The target is L-threonylcarbamoyladenylate synthase from Actinomycetota.

Target sequence: METINLSKNQEKAIQRSAETLLSGGIVIFPTDTVYGIGALPTFPSAIKQIFKLKNRPTSMPLPLLLSEAKQISSVSSYRSQTMDQLTEMFWPGPLTLIVPDVMPAISKSLNGQETIAVRCPNHDFVRELVTRTGPVATTSANLHGQPTALTLAEIVKSFEAVELGIDDGECDHGTASTILDLAKPYPEILRKGPISAIQISQILEKQNSG

Starting minibinder sequence: WEIRGRYNVFLIKMRDEDGRAYFQVFLYDKERGVLAAPELVEESPLYRVYAEEASEEEFRRAGERVADEYERRYLN

The predicted pose of the binder on its target:
């Protein structure tokens, strides 16, 4: 695996990661929580390789990282005023939305997923990378069922076949996002996180007041 | 939905510590422009409706219960 130190050469790290992803490759990179392993959903073979490398069941969905709310339209035809207000209020930040109406090509690449988890992380490298490439399918850079390693050096041992890794030192296990499912008849919080049910309810009330 | 010509009722589905599904009932007071006693909602599981699926009748009753308590505590 080639490694690039993010703090020493930020532009090279972004450029090489974008080139690798756009060529149908896989990159290991830092996020606002843990190190991630990612590929573009427009390359089904790269997606299949992530599942193989992680020993991850194909029934487990991959979330997508976005640079901004507008990129949702590249992966889903779902539209709602609620979604627009939630993303305006909480993105970039620790809110993951599950949305329905996944674009057919994206669904096919992601093992037939009919919903997709999307998040715009508060992380400059990730947002700049995803701005250049479009949405990136990403999961934690650990073998399925194993603890998350804190450094790229530890991760390399499990992922030798990956061409590029971006090193930003030790990951501090930032707070996991709140997961809000909008694909069901009622909004559902699937995972509690930094964005509370009360904060979400304040956005939902604006929908009812029209 | 609206009740008493004043309140909008809305729901968020969640699960408790035992994995049981419930709906948290929220009440918006349109006359005051605020959530009706959000601390009351968090303090009392009596404003939870334990169900995997919503029933309009159950949620109308829950909305009426929250509205009764809100009016008793904050508007009298």
């Amino acid at each position: 695996m080639e490694t690039i130190n993010l703090s020493k050469n930020q532009e090279k790290a972004i450029q090489r990661s974008a080139e690798t992803l756009l060529s149908g490759g896989i990159v290991i990179f830092p996020t606002d929580t843990v190190y991630g392993i990612g590929a573009l959903p427009t390359f089904p073979s790269a997606i299949k390789q992530i599942f193989k490398l992680k020993n991850r069941p194909t029934s487990m969905p991959l979330p997508l990282l976005l640079s901004e709310a507008k990129q949702i339209s590249s992966v889903s035809s779902y539209r709602s005023q609620t979604m627009d207000q939630l993303t305006e209020m909480f993105w970039p930040g620790p809110l993951t939305l599950i949305v329905p109406d996944v674009m057919p090509a994206i669904s096919k690449s992601l093992n037939g997923q009919e919903t997709i988890a999307v998040r715009c992380p508060n992380h400059d490298f990730v947002r700049e990378l995803v701005t250049r490439t479009g949405p990136v399918a990403t999961t934690s850079a650990n073998l399925h069922g194993q603890p998350t390693a804190l450094t790229l050096a530890e991760i390399v041992k499990s992922f030798e076949a990956v061409e590029l890794g971006i090193d930003d030192g030790e990951c501090d296990h930032g707070t996991a996002s709140t997961i809000l499912d909008l694909a069901k008849p009622y909004p559902e919080i699937l995972r509690k996180g930094p964005i509370s049910a009360i904060q979400i309810s304040q956005i939902l009330e604006k929908q009812n007041s029209g | 939905w609206e009740i008493r010509g004043r309140y909008n009722v809305f729901l968020i589905k969640m699960r408790d510590e035992d994995g049981r599904a419930y709906f948290q009932v929220f009440l918006y007071d349109k006359e005051r422009g605020v959530l009706a006693a959000p601390e009351l909602v968090e303090e009392s599981p009596l404003y939870r409706v334990y169900a995997e699926e919503a029933s309009e009748e159950e949620f109308r009753r829950a909305g009426e219960r929250v509205a009764d308590e809100y009016e008793r505590r904050y508007l009298n």

None of the binders described here has been made or assayed, so the structures and the effects on binding are all computed predictions.

## Variant 1: F26L

The predicted consequence of F26L for complex formation with the target is a loss. In the starting design, F26 projects from the binder's second strand onto A197, I198 and S201 of a target helix. Leucine is still hydrophobic, but it is smaller and may cover this patch less well than a flat ring. That remains an inference, because the variant cannot be placed reliably on the target. The starting design remains the current lead.

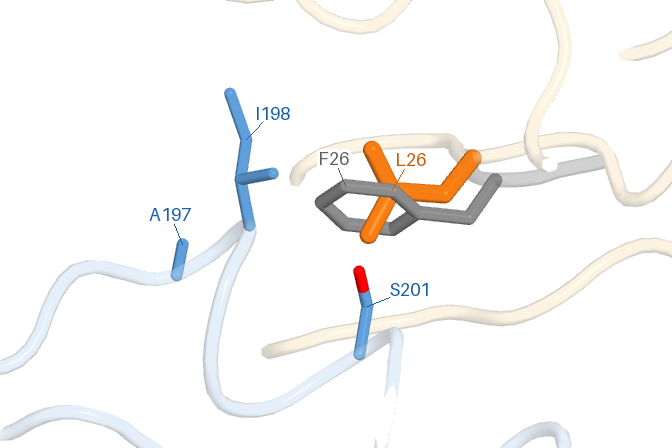
F26L beside target A197, I198 and S201, with the old side chain in gray, the new one in orange and the target's residues in blue. Dashes in these pictures mark polar contacts in a single prediction; the text goes by what most predictions agree on, which may be fewer bonds.

## Variant 2: L11V

Variant L11V, assessed against the target, shows a predicted gain in affinity. On the binder's first strand, L11 only grazes target P187, whereas V11 rests against target Y186. Elsewhere, binder F59 also reaches that tyrosine, and binder L35 meets target Q202. Valine branches at its β-carbon and favors strand conformations, so it may both steady the strand and fit the target loop better. This variant becomes the current lead.

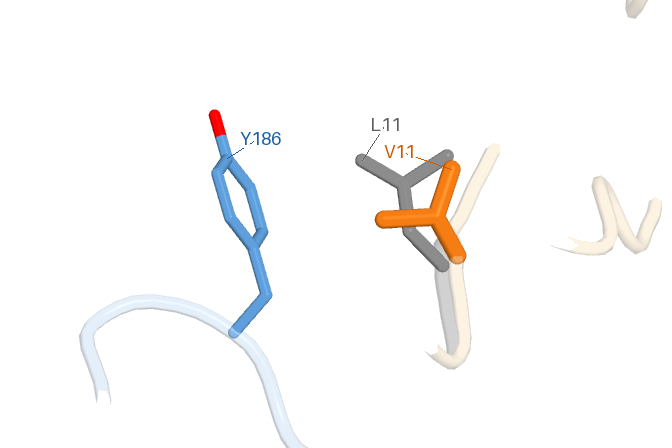
L11V shown with target Y186.

## Variant 3: E2D

The E2D variant of the binder is predicted to keep its affinity. Position 2 lies in a loop at the binder's amino terminus, and neither glutamate nor aspartate makes a lasting contact with the target. Shortening such a side chain while preserving its charge would be expected to matter little. The current lead retains E2.

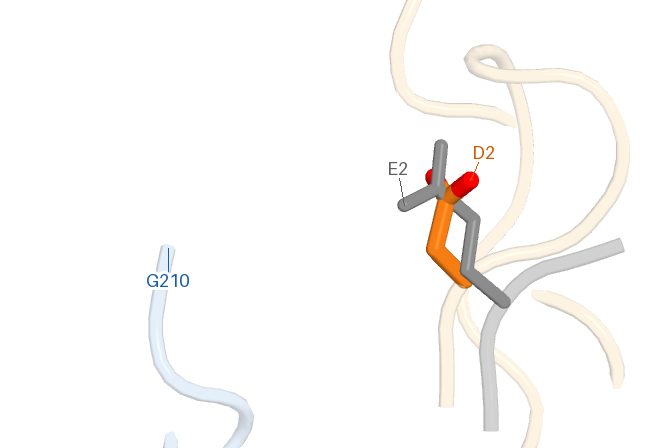
E2D shown with target G210.

## Variant 4: K13L

For K13L, the computed effect on complex formation is a loss. Binder K13, in the first strand, forms backbone hydrogen bonds with target P187 and I189 and lies against target E188. Leucine has the same backbone groups, but it removes a positive charge beside an acidic residue, which may account for the loss. No dependable model of this complex emerges, so its new contacts are unknown. The current lead keeps K13.

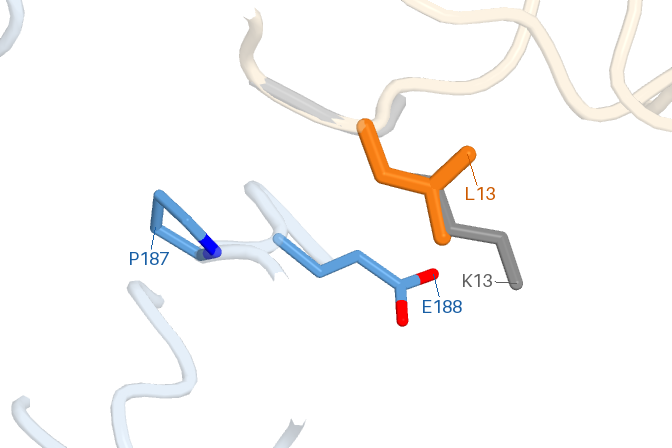
K13L beside target P187 and E188.

## Variant 5: F23E

Modelled against the target, variant F23E suffers a large loss in affinity. F23, on the binder's second strand, normally lies against target Y186. Glutamate replaces a broad nonpolar ring with a charged group that is costly to shield from water. The variant has no trustworthy binding pose, so removal of the aromatic contact is a likely explanation that cannot be checked directly. The substitution is discarded.

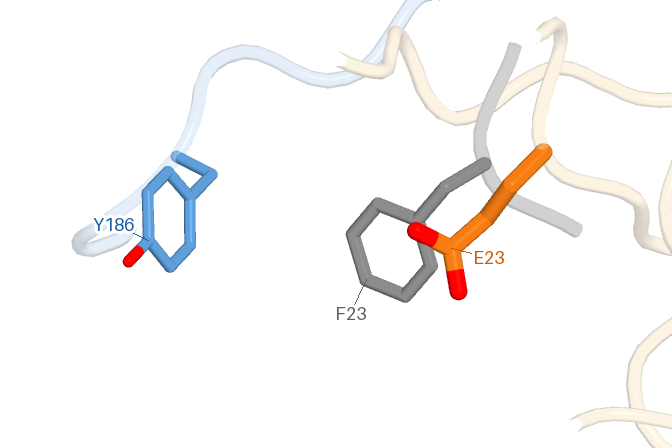
F23E beside target Y186.

## Variant 6: R15M

The R15M variant is expected to bind about as well as the current lead. Binder R15, on the first strand, forms a salt bridge with target E188 in the starting design, but in the current lead it only brushes target E188 and K192. Methionine retains a glancing contact with the latter. The arginine's charge therefore seems to contribute little here, and with nothing gained, R15 stays.

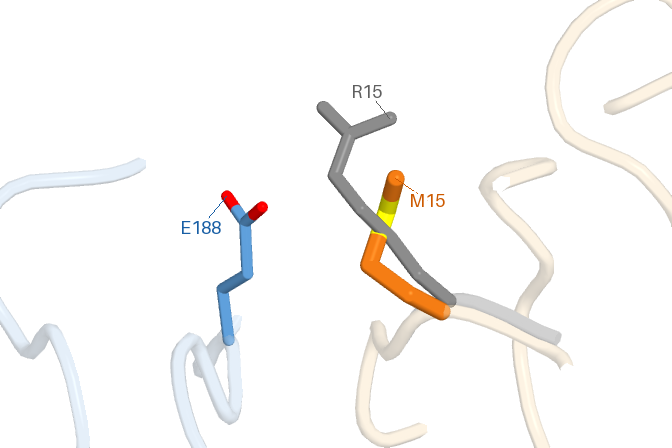
R15M shown with target E188.

## Variant 7: Y28N

Y28N makes no appreciable difference to predicted complex formation. Both tyrosine and asparagine reach from the binder's second strand to target E205, which suggests that this contact does not require a ring. Elsewhere, binder R15 regains its salt bridge with target E188, while binder L35 loses touch with target Q202. These changes may offset one another, or each may be minor. Y28 is retained.

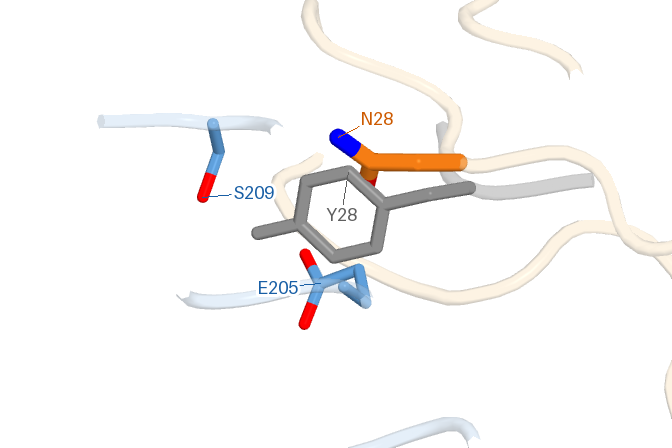
Y28N shown with target E205 and S209.

## Variant 8: N8R

Variant N8R, set against the target, shows no change in computed affinity. N8, on the binder's first strand, has only marginal contact with target N208 and G210. The longer arginine forms a salt bridge with target E205. An ion pair can be worth little once the costs of shedding water and ordering a flexible side chain are paid, and that may be the case here. The substitution is not carried forward.

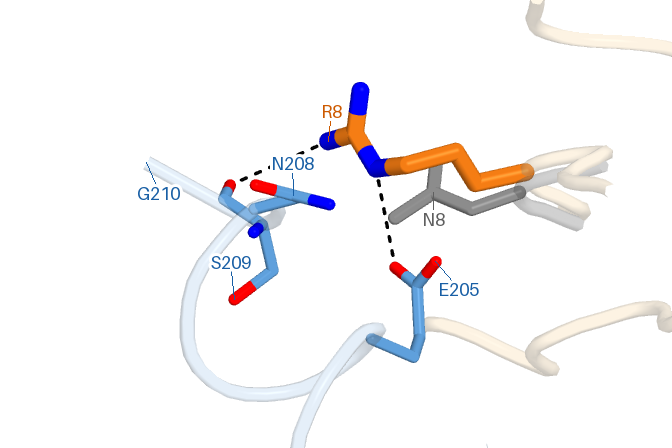
N8R shown with target E205, N208, S209 and G210.

## Variant 9: F10I

The F10I variant of the binder makes a large gain in predicted affinity. At this first-strand position, phenylalanine and isoleucine both sit against S201 and E205 of the target helix. The differences appear elsewhere: binder R15 bridges to target E188, binder L35 reaches target S201, and binder E39 meets target I198, while binder I12 parts from target S201.

One reasonable inference is that the compact, β-branched isoleucine suits the strand and lets the surrounding surface settle more closely on the helix. This variant, carrying both F10I and L11V, becomes the current lead.

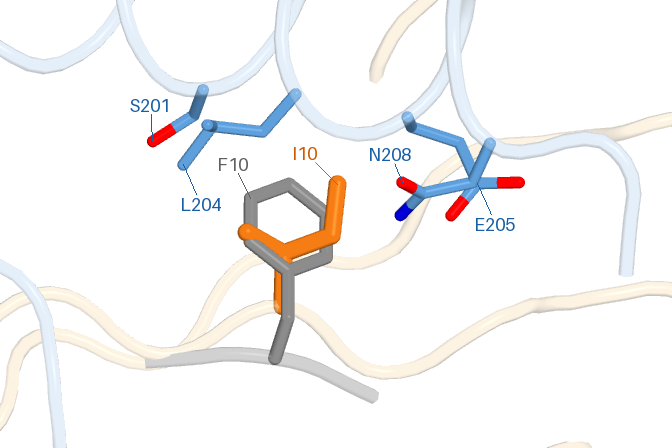
F10I beside target S201, L204, E205 and N208.

## Variant 10: K13S

The modelled consequence of K13S is weaker complex formation. Serine preserves the backbone hydrogen bonds to target P187 and I189 and still touches target E188. Binder I12 regains target S201, but binder M14 loses target A197 and binder E39 loses target I198. Backbone pairing alone thus seems insufficient, and as with leucine, the missing positive charge may matter. The current lead is unchanged.

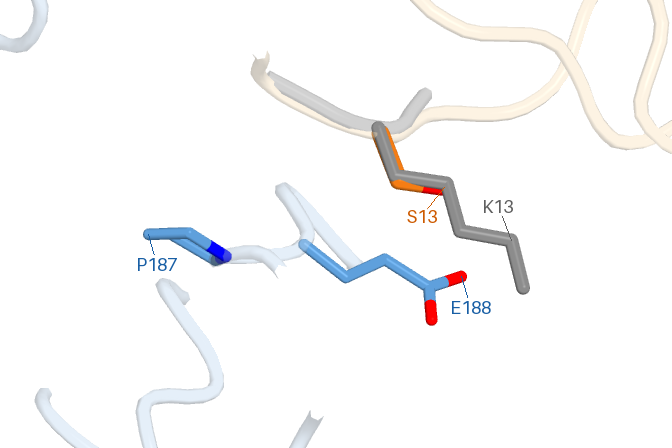
K13S beside target P187 and E188.

## Variant 11: W1M

Evaluated against the target, variant W1M gives a predicted gain in affinity. The tryptophan in the binder's terminal loop only skims target Y186, and methionine makes no persistent contact at all. The contacts do not explain the improvement, although removing a bulky ring near that tyrosine could relieve some crowding. W1M joins F10I and L11V in the current lead.

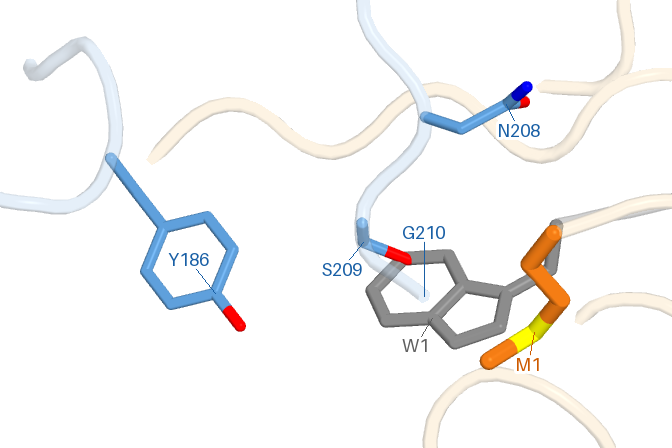
W1M shown with target Y186, N208, S209 and G210.

## Variant 12: K13E

The K13E variant is predicted to lose a great deal of affinity. The backbone hydrogen bonds to target P187 and I189 persist, but the side chain now brings a negative charge close to target E188. The binder shifts on the target, so that its F26 leaves target I198 and its I12 meets target L204. Repulsion between the glutamates plausibly adds to the cost of removing lysine. The substitution is rejected.

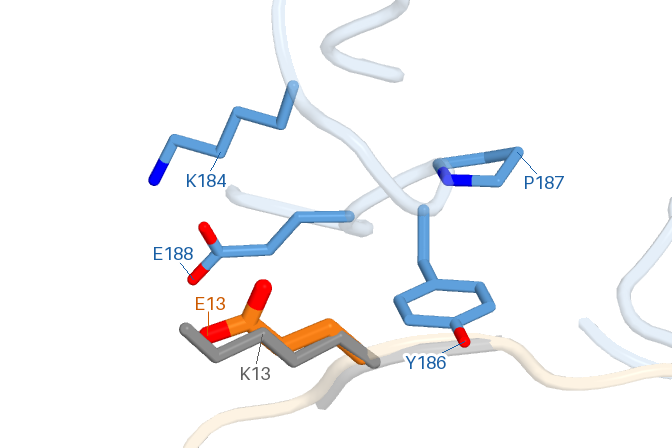
K13E shown with target K184, Y186, P187 and E188.

## Variant 13: N8T

N8T leaves predicted complex formation essentially as it is. Asparagine and threonine both make only faint contact with target E205 and N208. Threonine is generally the better strand former, yet it brings no evident benefit here. Taken with N8R, the result suggests that binder position 8 lies on a tolerant edge of the interface. The current lead keeps N8.

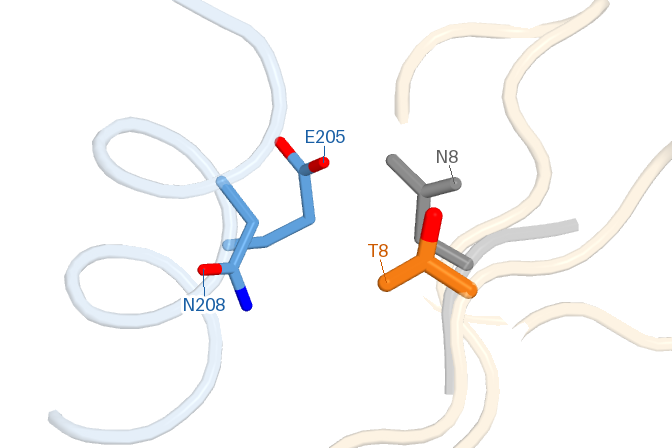
N8T shown with target E205 and N208.

## Variant 14: K13Y

Variant K13Y, modelled with the target, shows a large loss in affinity. Like lysine, tyrosine pairs its backbone with target P187 and I189 and lies against target E188, so the contacts alone do not account for the drop. Leucine, serine, glutamate and tyrosine all fare worse at binder position 13, which suggests a preference for a flexible, positive side chain beside the target's glutamate. A rigid ring may carry a further penalty. K13 stays.

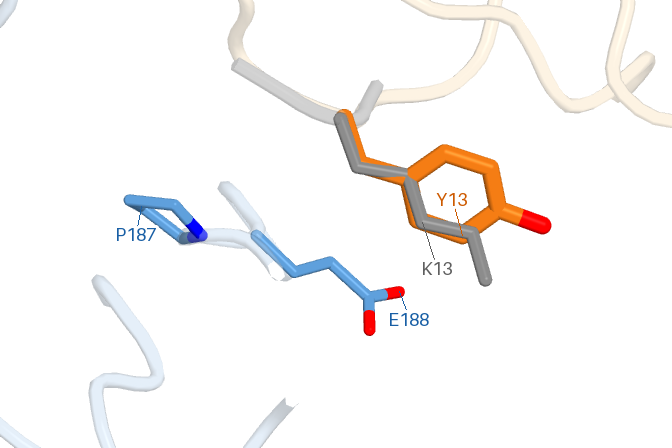
K13Y beside target P187 and E188.

## Variant 15: F23Y

The F23Y variant of the binder holds its predicted affinity. Tyrosine maintains the contact with target Y186, and binder I12 additionally touches target L204. The comparison with F23E is instructive: a polar hydroxyl is tolerated when the ring remains, whereas replacing the ring with an acidic group is very costly. The aromatic surface is probably what matters. With no advantage to tyrosine, F23 is retained.

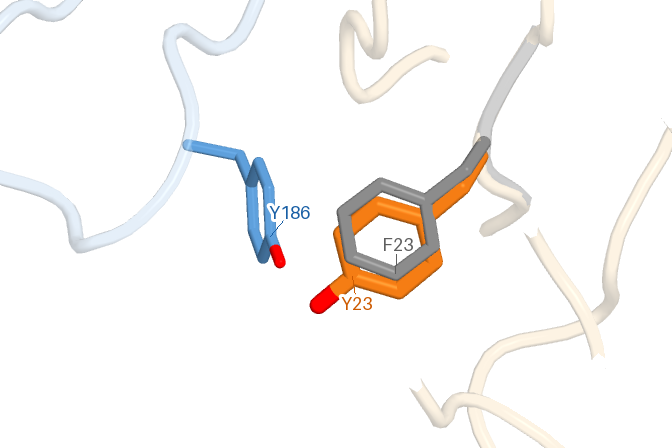
F23Y beside target Y186.

## Variant 16: F26W

For complex formation, the computed result of F26W is a loss. In the current lead, binder F26 covers target I198 and S201. Tryptophan extends this coverage to target A197, and binder I12 picks up target S201 and L204, so wider contact does not guarantee a better design. Since the smaller leucine also fares worse, the site may favor phenylalanine's particular size and shape. F26 stays.

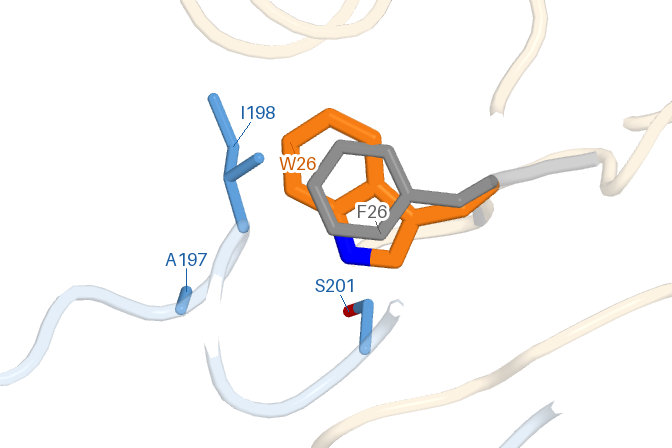
F26W beside target A197, I198 and S201.

## Variant 17: V11Y

Variant V11Y, assessed against the target, shows a predicted loss in affinity. Tyrosine touches target Y186 just as valine does, but binder F59 loses that same partner and binder I10 separates from target L204. The F59 contact is also absent with leucine at binder position 11, suggesting that larger side chains there keep neighboring residues from closing on the target. V11 is retained.

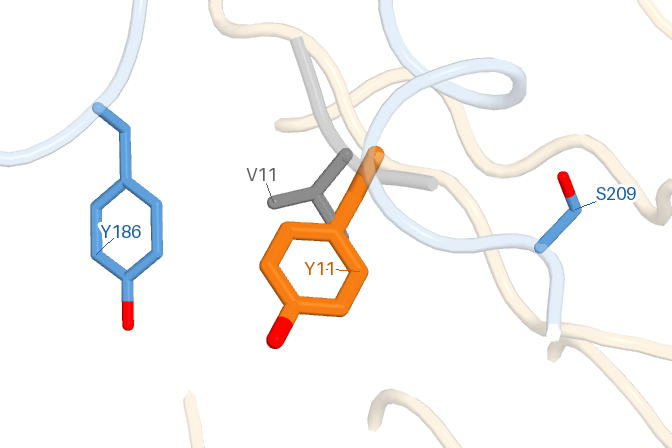
V11Y shown with target Y186 and S209.

## What the target favors

The best design of the series carries W1M, F10I and L11V. Its interface is modelled with confidence, and it is predicted to bind far better than the starting design.

Final sequence: MEIRGRYNVIVIKMRDEDGRAYFQVFLYDKERGVLAAPELVEESPLYRVYAEEASEEEFRRAGERVADEYERRYLN

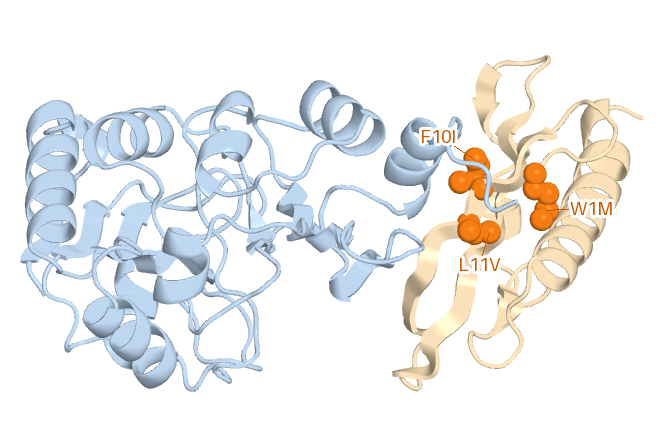
The whole final complex, with the target in pale blue, the binder in pale orange and the side chains that differ from the start as orange spheres.

The predictions favor a binder that engages both the target segment from Y186 to I189 and the target helix from A197 to E205. Along the former, binder position 13 supplies backbone hydrogen bonds, and lysine is preferred beside target E188 over every alternative tried. Target Y186 is best served by a compact valine at binder position 11 and an aromatic ring at position 23, with binder F59 alongside. The hydrophobic binder residues I12 and M14 span target I189 and the helix, although no variant tests them.

Against the helix, the predictions favor isoleucine over phenylalanine at binder position 10, and phenylalanine over leucine or tryptophan at position 26. Binder L35, P38, E39 and E42 also gather around target I198, with their individual contributions untested. Binder positions 2, 8, 15 and 28 tolerate the substitutions tried, and methionine is preferred to tryptophan at position 1.

The changes to avoid, according to the predictions, are an acidic side chain at binder position 13 or 23, a bulky ring at 11 or 13, and a departure from phenylalanine's size at 26. On this surface, a side chain that fits appears to count for more than one that simply reaches more of the target.